Interviewer: A lone arginine stands out at this site on the target, a head decoration protein from Alphaproteobacteria, just past a threonine-rich loop. The binder is an antibody Fv.

The target is: MGIVFQEGRHAGEFLVSEGNGNIARETGTIKAGVGHLEAGAVLGQITADKTFVPVNPDATDGSQTAKAILFAGVNATTTAQRATLMVRLCEVNAEALVWPSGTTGAEIAAALAQLADHFIIAR

The starting binder is: VH: EVQLVESGGDLVKPGGSLKLSCAASRFTIKNYGLSWVRQTPDKRLEWVATITAYNNDTYYPDSVKGRFTISRDNAKNTLYLQMSSLRSEDTAMYYCARNLDPENIYWGQGTSVTVSS VL: DVVMTQTPLSLPVSLGDQASISCRSSQSLLYDDGYNYLHWYLQKPGQSPKVLMYKASIRKSGVSDRFSGSGSGTDFTLKISRVEAEDLGVYFCSQSYDDPVTFGAGTKLELK

A model of the two together, with the target as the first chain:
Amino acid sequence: MGIVFQEGRHAGEFLVSEGNGNIARETGTIKAGVGHLEAGAVLGQITADKTFVPVNPDATDGSQTAKAILFAGVNATTTAQRATLMVRLCEVNAEALVWPSGTTGAEIAAALAQLADHFIIAR
Amino acid sequence: EVQLVESGGDLVKPGGSLKLSCAASRFTIKNYGLSWVRQTPDKRLEWVATITAYNNDTYYPDSVKGRFTISRDNAKNTLYLQMSSLRSEDTAMYYCARNLDPENIYWGQGTSVTVSS
Amino acid sequence: DVVMTQTPLSLPVSLGDQASISCRSSQSLLYDDGYNYLHWYLQKPGQSPKVLMYKASIRKSGVSDRFSGSGSGTDFTLKISRVEAEDLGVYFCSQSYDDPVTFGAGTKLELK
């Protein structure tokens, strides 16, 4: 078999395991104006309005801290979108996570440690 | 209070180019998704471009994709819309907006673009 | 894209009349949080559009209680209990249920 390049970001494909029932997932609001987000996008939360955006290590509005992983892709270019988020008590495939362009290895490691504070364990 | 002031609207011929500006005051534009929305002479409103907060990803509907470019200069706190290959159907009042979320939307006053022979 | 259909396109009134404007969407705007993501804007002459109501029935701060919104799913109504001169202009409905935001064609509220 030759090399197969997989492009799709299917809902929950990053997910290895999760806690019993619905304990690992919450519905959150993706802020309008963030564009197209894919399943596995690592998110921070804006403290002022509780909306979720792509994690931004350079921010000071709360979004600098990784808090959730997007379960299924959304388009939030002009609209805020309710979305299923992995927020605790799950294992994830680190290689299937989606990071903002230019995110460094050190920033990824820090974000994974932040997610681990909520028992989101990257493997 | 948040203020947005558009400028640069003009009369241009089909196939021409034009650059619109939107000067923002009383907020820092880099922290917000910013959009252009246009209103055609029959009063219809349509979204034409968005630039995202922080990472500057850009999005357009098919009607303008490849012809319009949204950008911003955070040091000047100014949003831009570069329009090229203009067509008569691009004739409209162009508004800039901070976020299109109805609870938090702010509109500029608009700048008029007319594309005709 | 979600198509928004407004009726009527022109609504002549006398001051003091009750006015009613209808908006229909091509798909349900009701989210699982119980809210309809349908909004109303008023564009007064010479001005940009301003938000009047959001989520079908919530008046923006400062908007007179003469305005009320109702409806769910695909059919929505804006009512003005007593039209005043300050209410004249073009009313738009919009949806933010699905990207991109789309608008109705507008209803011009004008004096007979």

How do they meet?

Designer: Every structure and outcome here is computed rather than measured. HC and LC mark the binder's heavy and light chains, unmarked residues are the target's, and numbering runs sequentially along each chain. LC CDR3 holds the loop at Thr77, Thr78 and Thr79, LC CDR1 faces Gln81 and Arg82, and HC CDR2 lies along Val34 to His36. Each mutant is compared with the parent, the best design so far.

Interviewer: Does LC Y31Q + LC D33Y + LC V101N improve binding, or is it a liability?

Designer: It's a serious predicted liability. In the parent, LC Tyr31 hydrogen-bonds to Gln81 and joins LC Asp33 against Arg82, while LC Val101 rests on Thr78 and bonds to it through its own backbone. The mutant has no reliable placement, and no single replacement can be blamed.

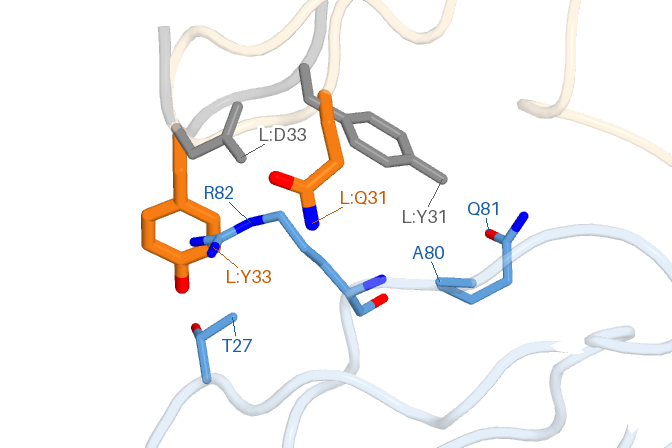
LC D33Y + LC Y31Q are overlaid on the parent's pose near Gln81 and Arg82, with old side chains gray, new ones orange and target residues blue. Here and below, any dashes link polar atoms that lie close in one sampled model; the discussion ignores those that don't recur across predictions.

Interviewer: How would you classify HC G33T + LC S96V + LC D98Y?

Designer: As strongly affinity-reducing, by prediction. LC Ser96 sits against Thr79, HC Gly33 grazes target Gly33, and LC Asp98 brushes Thr79 and Gln81. Each replacement adds bulk, so crowding is plausible, but the mutant's position is too uncertain to tell.

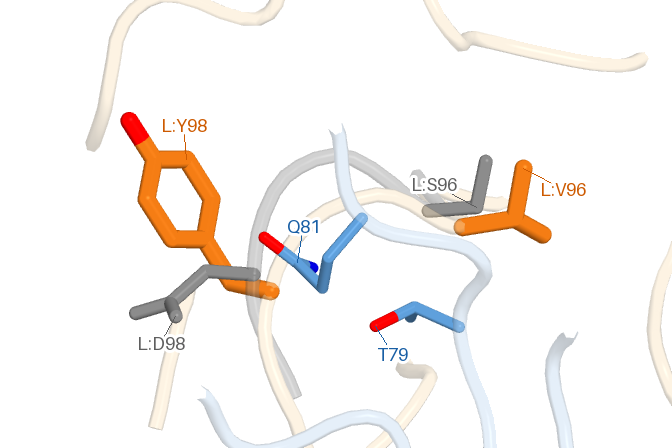
LC S96V + LC D98Y are overlaid on the parent's pose beside Thr79 and Gln81.

Interviewer: Would HC L100F + LC Y97T strengthen the grip?

Designer: No, the modelled grip is far weaker. HC Phe100 meets Thr78 as the leucine does, and LC Thr97 keeps the tyrosine's backbone hydrogen bond to Gln81. The contacts don't explain the loss.

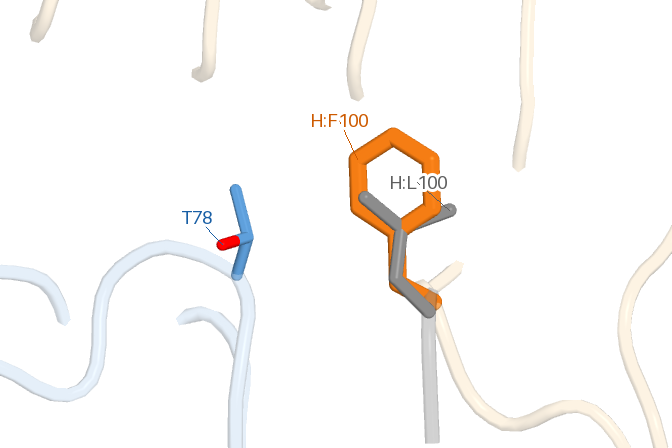
HC L100F is shown beside Thr78.

Interviewer: Is LC D33N + LC S96T an improvement or a liability?

Designer: A large predicted liability, with no dependable bound structure. Asparagine removes LC Asp33's negative charge beside Arg82, and threonine adds a methyl where LC Ser96 meets Thr79. Either could be costly.

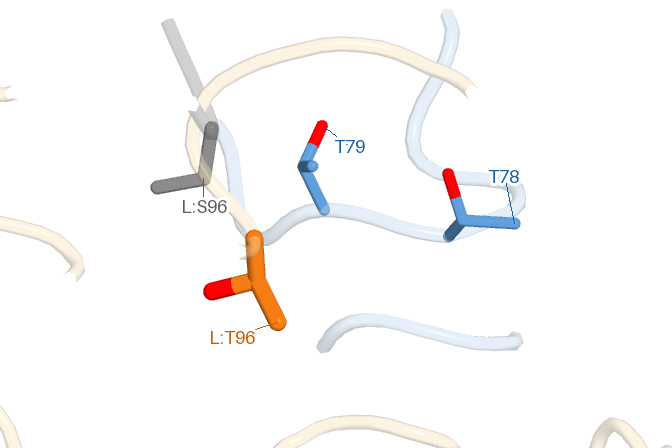
LC S96T is shown with Thr78 and Thr79.

Interviewer: Is LC Y31D affinity-enhancing, affinity-reducing or neutral?

Designer: Affinity-enhancing in the prediction, so it becomes the parent. The tyrosine's hydrogen bond to Gln81 and contact with Arg82 give way to a salt bridge with Arg82. LC positions 31 to 33 are now all aspartates, and the positive guanidinium group apparently favors another carboxylate over an aromatic ring.

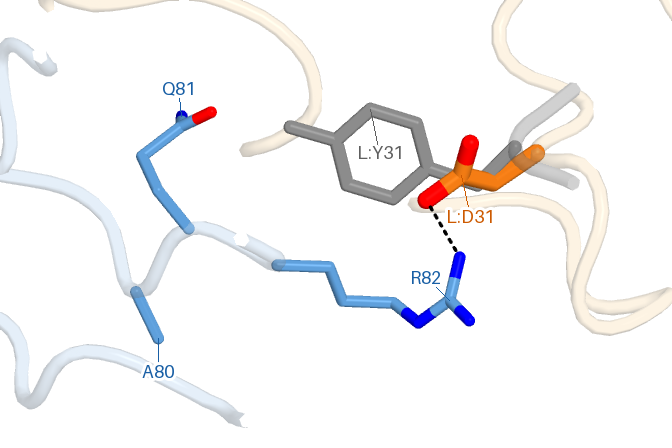
LC Y31D is shown with Ala80, Gln81 and Arg82.

Interviewer: Would LC Y37R + LC D99S tighten the hold?

Designer: No, the computed hold weakens greatly. LC Tyr37 only skims Arg82, whereas arginine puts a like charge close by, and LC Asp31 loses its salt bridge. LC Asp99 nestles against Asn75 and the threonines, hydrogen-bonding to the loop's backbone and hydroxyls. Serine still makes hydrogen bonds but loses that packing. Repulsion and a looser fit may both contribute.

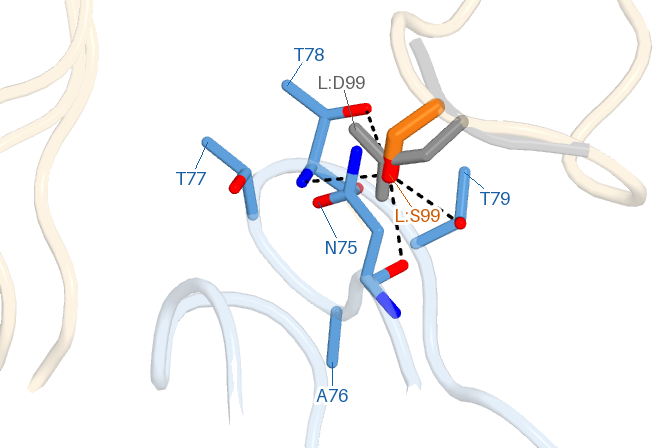
LC D99S is shown with Asn75 through Thr79.

Interviewer: Does HC A53L help binding or hurt it?

Designer: Neither, it's predicted to be about neutral, so the parent stays. Alanine hardly reaches target Gly33, while leucine contacts Lys31, Gly33 and Val34 and pairs its backbone with Gly33. Other HC contacts appear, but LC Tyr97 loses its bond to Gln81 and LC Asp99 loosens on Thr79. The gains and losses may cancel.

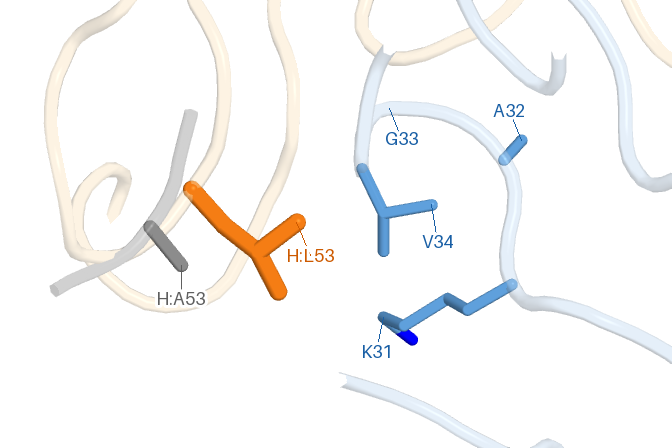
HC A53L is shown with target Lys31 through Val34.

Interviewer: How does LC S96N classify?

Designer: As sharply affinity-reducing, in the model. Asparagine lies against Thr79 just as serine does, so the contacts give no explanation. Valine and threonine also appear here in losing mutants, which suggests little spare room.

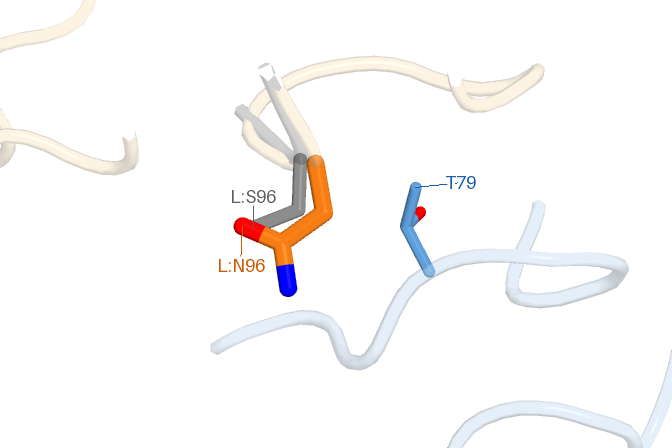
LC S96N is shown beside Thr79.

Interviewer: Would LC D99Y strengthen binding?

Designer: No, predicted binding is much weaker. Tyrosine still touches Asn75, Thr77 and Thr78, but the aspartate's hydrogen bonds vanish, as does LC Tyr97's bond to Gln81. New HC backbone bonds to target Gly33 and Thr78 don't compensate. A compact carboxylate probably suits this loop because it accepts bonds from both backbone amides and hydroxyls.

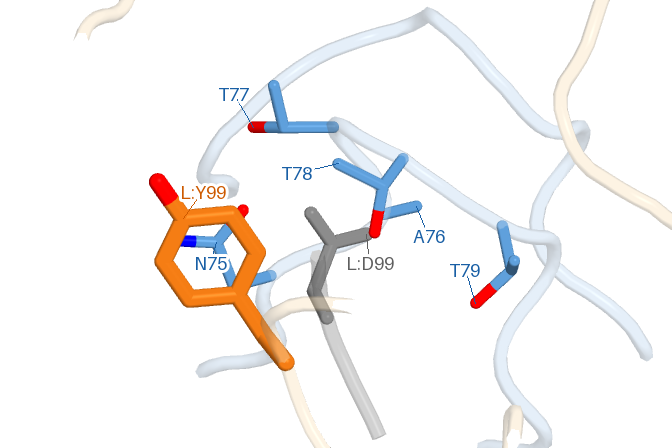
LC D99Y is shown with Asn75 through Thr79.

Interviewer: Is HC Y59N + HC L100Q + LC P100Y a gain or a liability?

Designer: A major computed liability. HC Tyr59 covers Gly35, His36 and Thr77 and bonds to the His36 backbone, HC Leu100 leans on Thr78, and LC Pro100 lightly meets Thr78 and Thr79. Lost nonpolar packing or a loop no longer stiffened by proline might matter, but no trustworthy complex emerges.

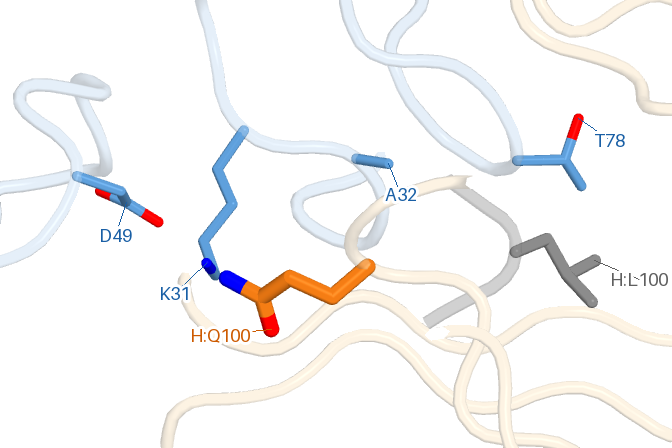
HC L100Q is overlaid on the parent's pose near Lys31, Ala32 and Thr78.

Interviewer: Which class does LC Y37D fall into?

Designer: Strongly affinity-reducing, the prediction says. The tyrosine's faint contact with Arg82 goes, aspartate finds no lasting partner, and LC Asp31 and LC Asp32 lose their salt bridges to Arg82. Since the mutant with arginine here also loses a bridge, I infer that the ring helps position the acidic loop.

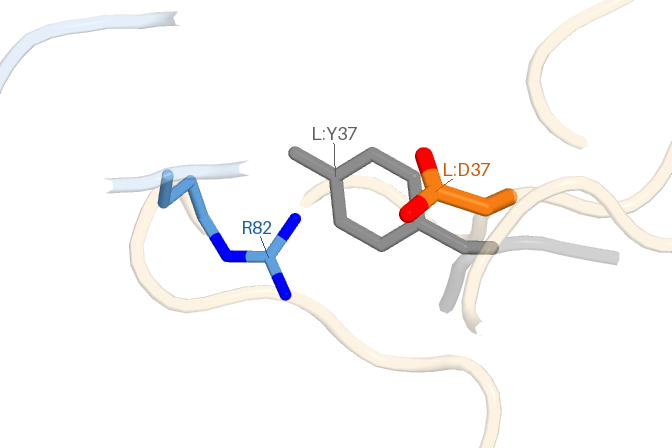
LC Y37D is shown with Arg82.

Interviewer: Would HC T52I + HC D101R + LC D99S firm up the grip?

Designer: No, the expected grip is far weaker, and the binding geometry is unresolved. HC Thr52 sits on Val34, and HC Asp101 lies at the fringe of Ala32, Thr78 and Ala80. Disturbing LC Asp99's network is again a suspect, though the added bulk and charge reversal could contribute.

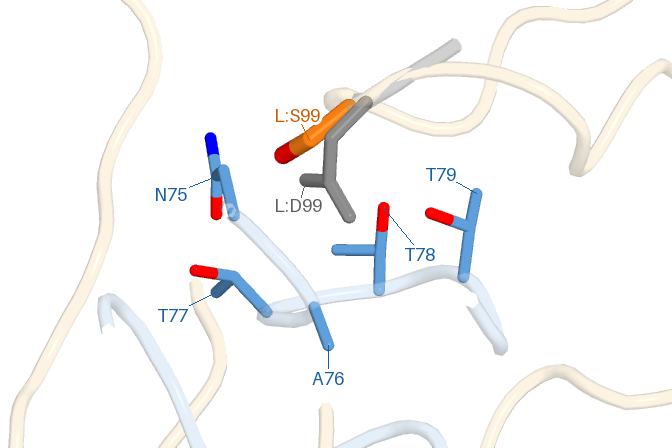
LC D99S is overlaid on the parent's pose with Asn75 through Thr79.

Interviewer: Does HC Y54S + LC D98S improve binding, or is it a liability?

Designer: It improves predicted binding, and both replacements carry forward. HC position 54 shifts its contact from Asn56 to Pro54, while HC Asn31 gains a hydrogen bond to Asn56 and HC Asn55 gains one to the Ser101 backbone. LC Ser98, like the aspartate, only brushes Thr79 and Gln81. Removing the ring may let its neighbors approach, but the credit can't be divided.

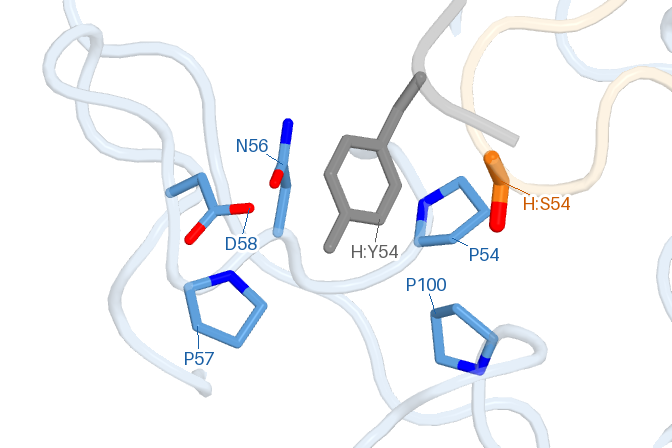
HC Y54S is shown with Pro54, Asn56 and Pro100.

Interviewer: How would you classify HC T52A + HC A53L + HC S54Y?

Designer: As affinity-enhancing in the model, making it the new parent. HC Ala52 largely gives up threonine's contact with Val34. HC Leu53 reaches Val34 and Val53, where alanine has no stable contact. HC Tyr54 extends beyond serine's Pro54 contact to Val34, Leu37 and Pro100. Their backbones bond to those of target Gly33 and Val34, respectively.

HC Tyr32 also gains Lys31, although HC Asn31 loses its Asn56 bond and HC Trp47 leaves Thr77. Perhaps the small alanine lets the loop settle so that both large side chains fit.

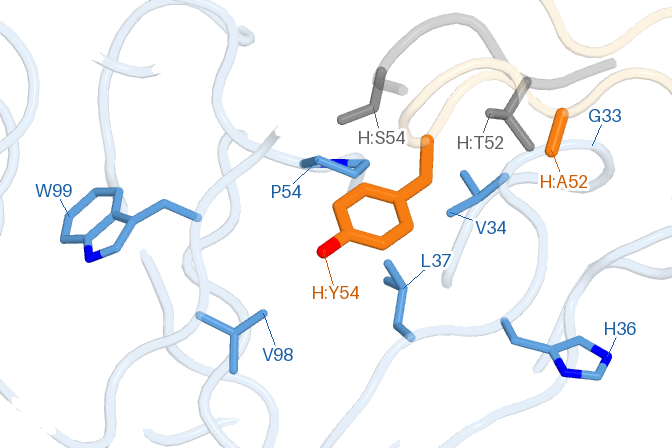
HC S54Y + HC T52A are shown with target Gly33, Val34, Leu37 and Pro54.

Interviewer: Would HC A52M + HC N55G + LC Y97M strengthen the hold?

Designer: No, the predicted hold is much weaker, with no credible placement. Methionine may crowd the spot where HC Ala52 skirts target Gly33 to Gly35, and glycine removes the HC Asn55 side chain that engages Ser101. LC Tyr97 bonds to Gln81 through its backbone, which methionine could in principle do too.

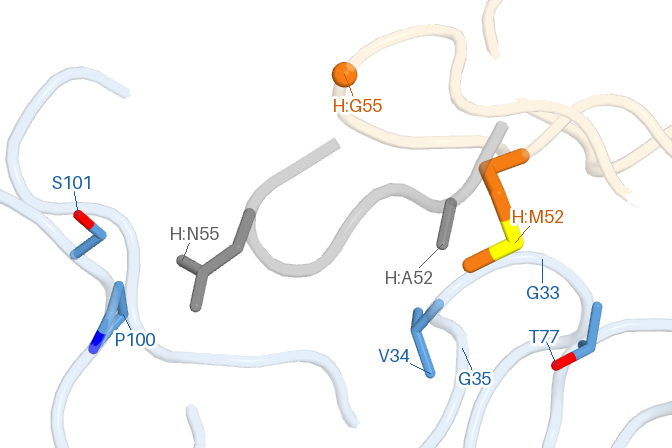
HC A52M + HC N55G are overlaid on the parent's pose near Val34, Gly35 and Ser101.

Interviewer: Does HC G33D + HC A52L + HC N99I help or hurt?

Designer: It's predicted to hurt badly. The parent's residues make only glancing contact along target Ala32 to Gly35. Light contact needn't mean free space, so larger side chains may obstruct that approach, but without a reliable complex the cause stays open.

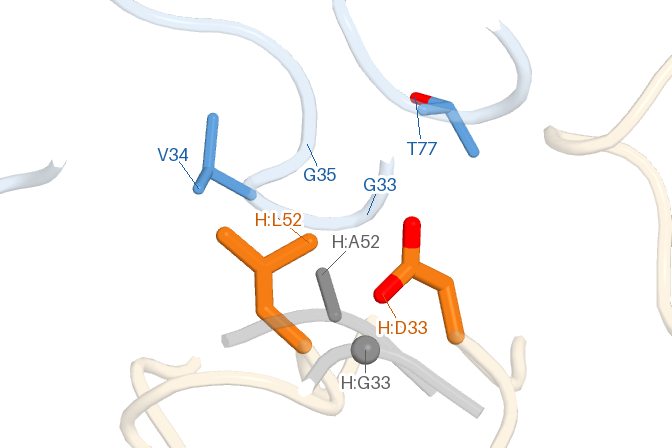
HC A52L + HC G33D are overlaid on the parent's pose near target Gly33, Val34 and Gly35.

Interviewer: Which design comes out best overall?

Designer: The one carrying HC T52A + HC A53L + LC Y31D + LC D98S, with HC position 54 back at tyrosine. It is predicted to bind far better than the start, with a confidently modelled interface.

Its sequence is: VH: EVQLVESGGDLVKPGGSLKLSCAASRFTIKNYGLSWVRQTPDKRLEWVATIALYNNDTYYPDSVKGRFTISRDNAKNTLYLQMSSLRSEDTAMYYCARNLDPENIYWGQGTSVTVSS VL: DVVMTQTPLSLPVSLGDQASISCRSSQSLLDDDGYNYLHWYLQKPGQSPKVLMYKASIRKSGVSDRFSGSGSGTDFTLKISRVEAEDLGVYFCSQSYSDPVTFGAGTKLELK

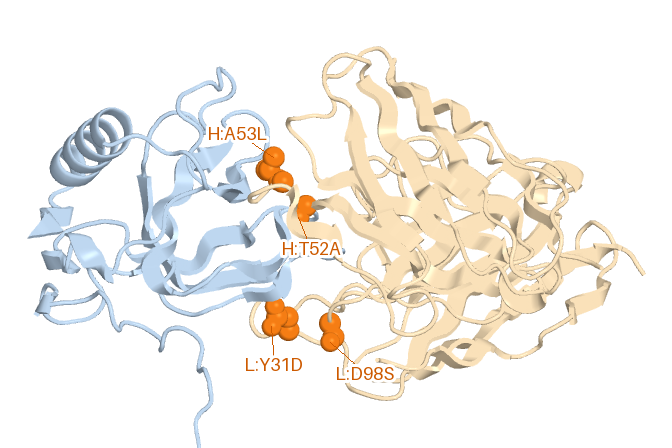
The final complex shows the target in pale blue and the binder in pale orange, with side chains that differ from the start as orange spheres.

Interviewer: So what does this target want from a binder?

Designer: The predictions favor a hydrogen-bond-accepting carboxylate at LC Asp99 for the threonine loop, supported by a small LC Ser96 and packing from LC Val101, HC Leu100 and HC Tyr59. Around Arg82, they favor aspartates at LC positions 31 to 33, with LC Tyr37 retained. Near Val34, they favor a small HC Ala52, aliphatic HC Leu53 and aromatic HC Tyr54 in combination, allowing backbone pairing, while polar HC Asn55 reaches Ser101.

They argue against replacing LC Asp99, enlarging LC Ser96 or putting a charge at LC position 37. Bulk at HC positions 33 and 52 also looks unfavorable, though that evidence comes only from combined replacements.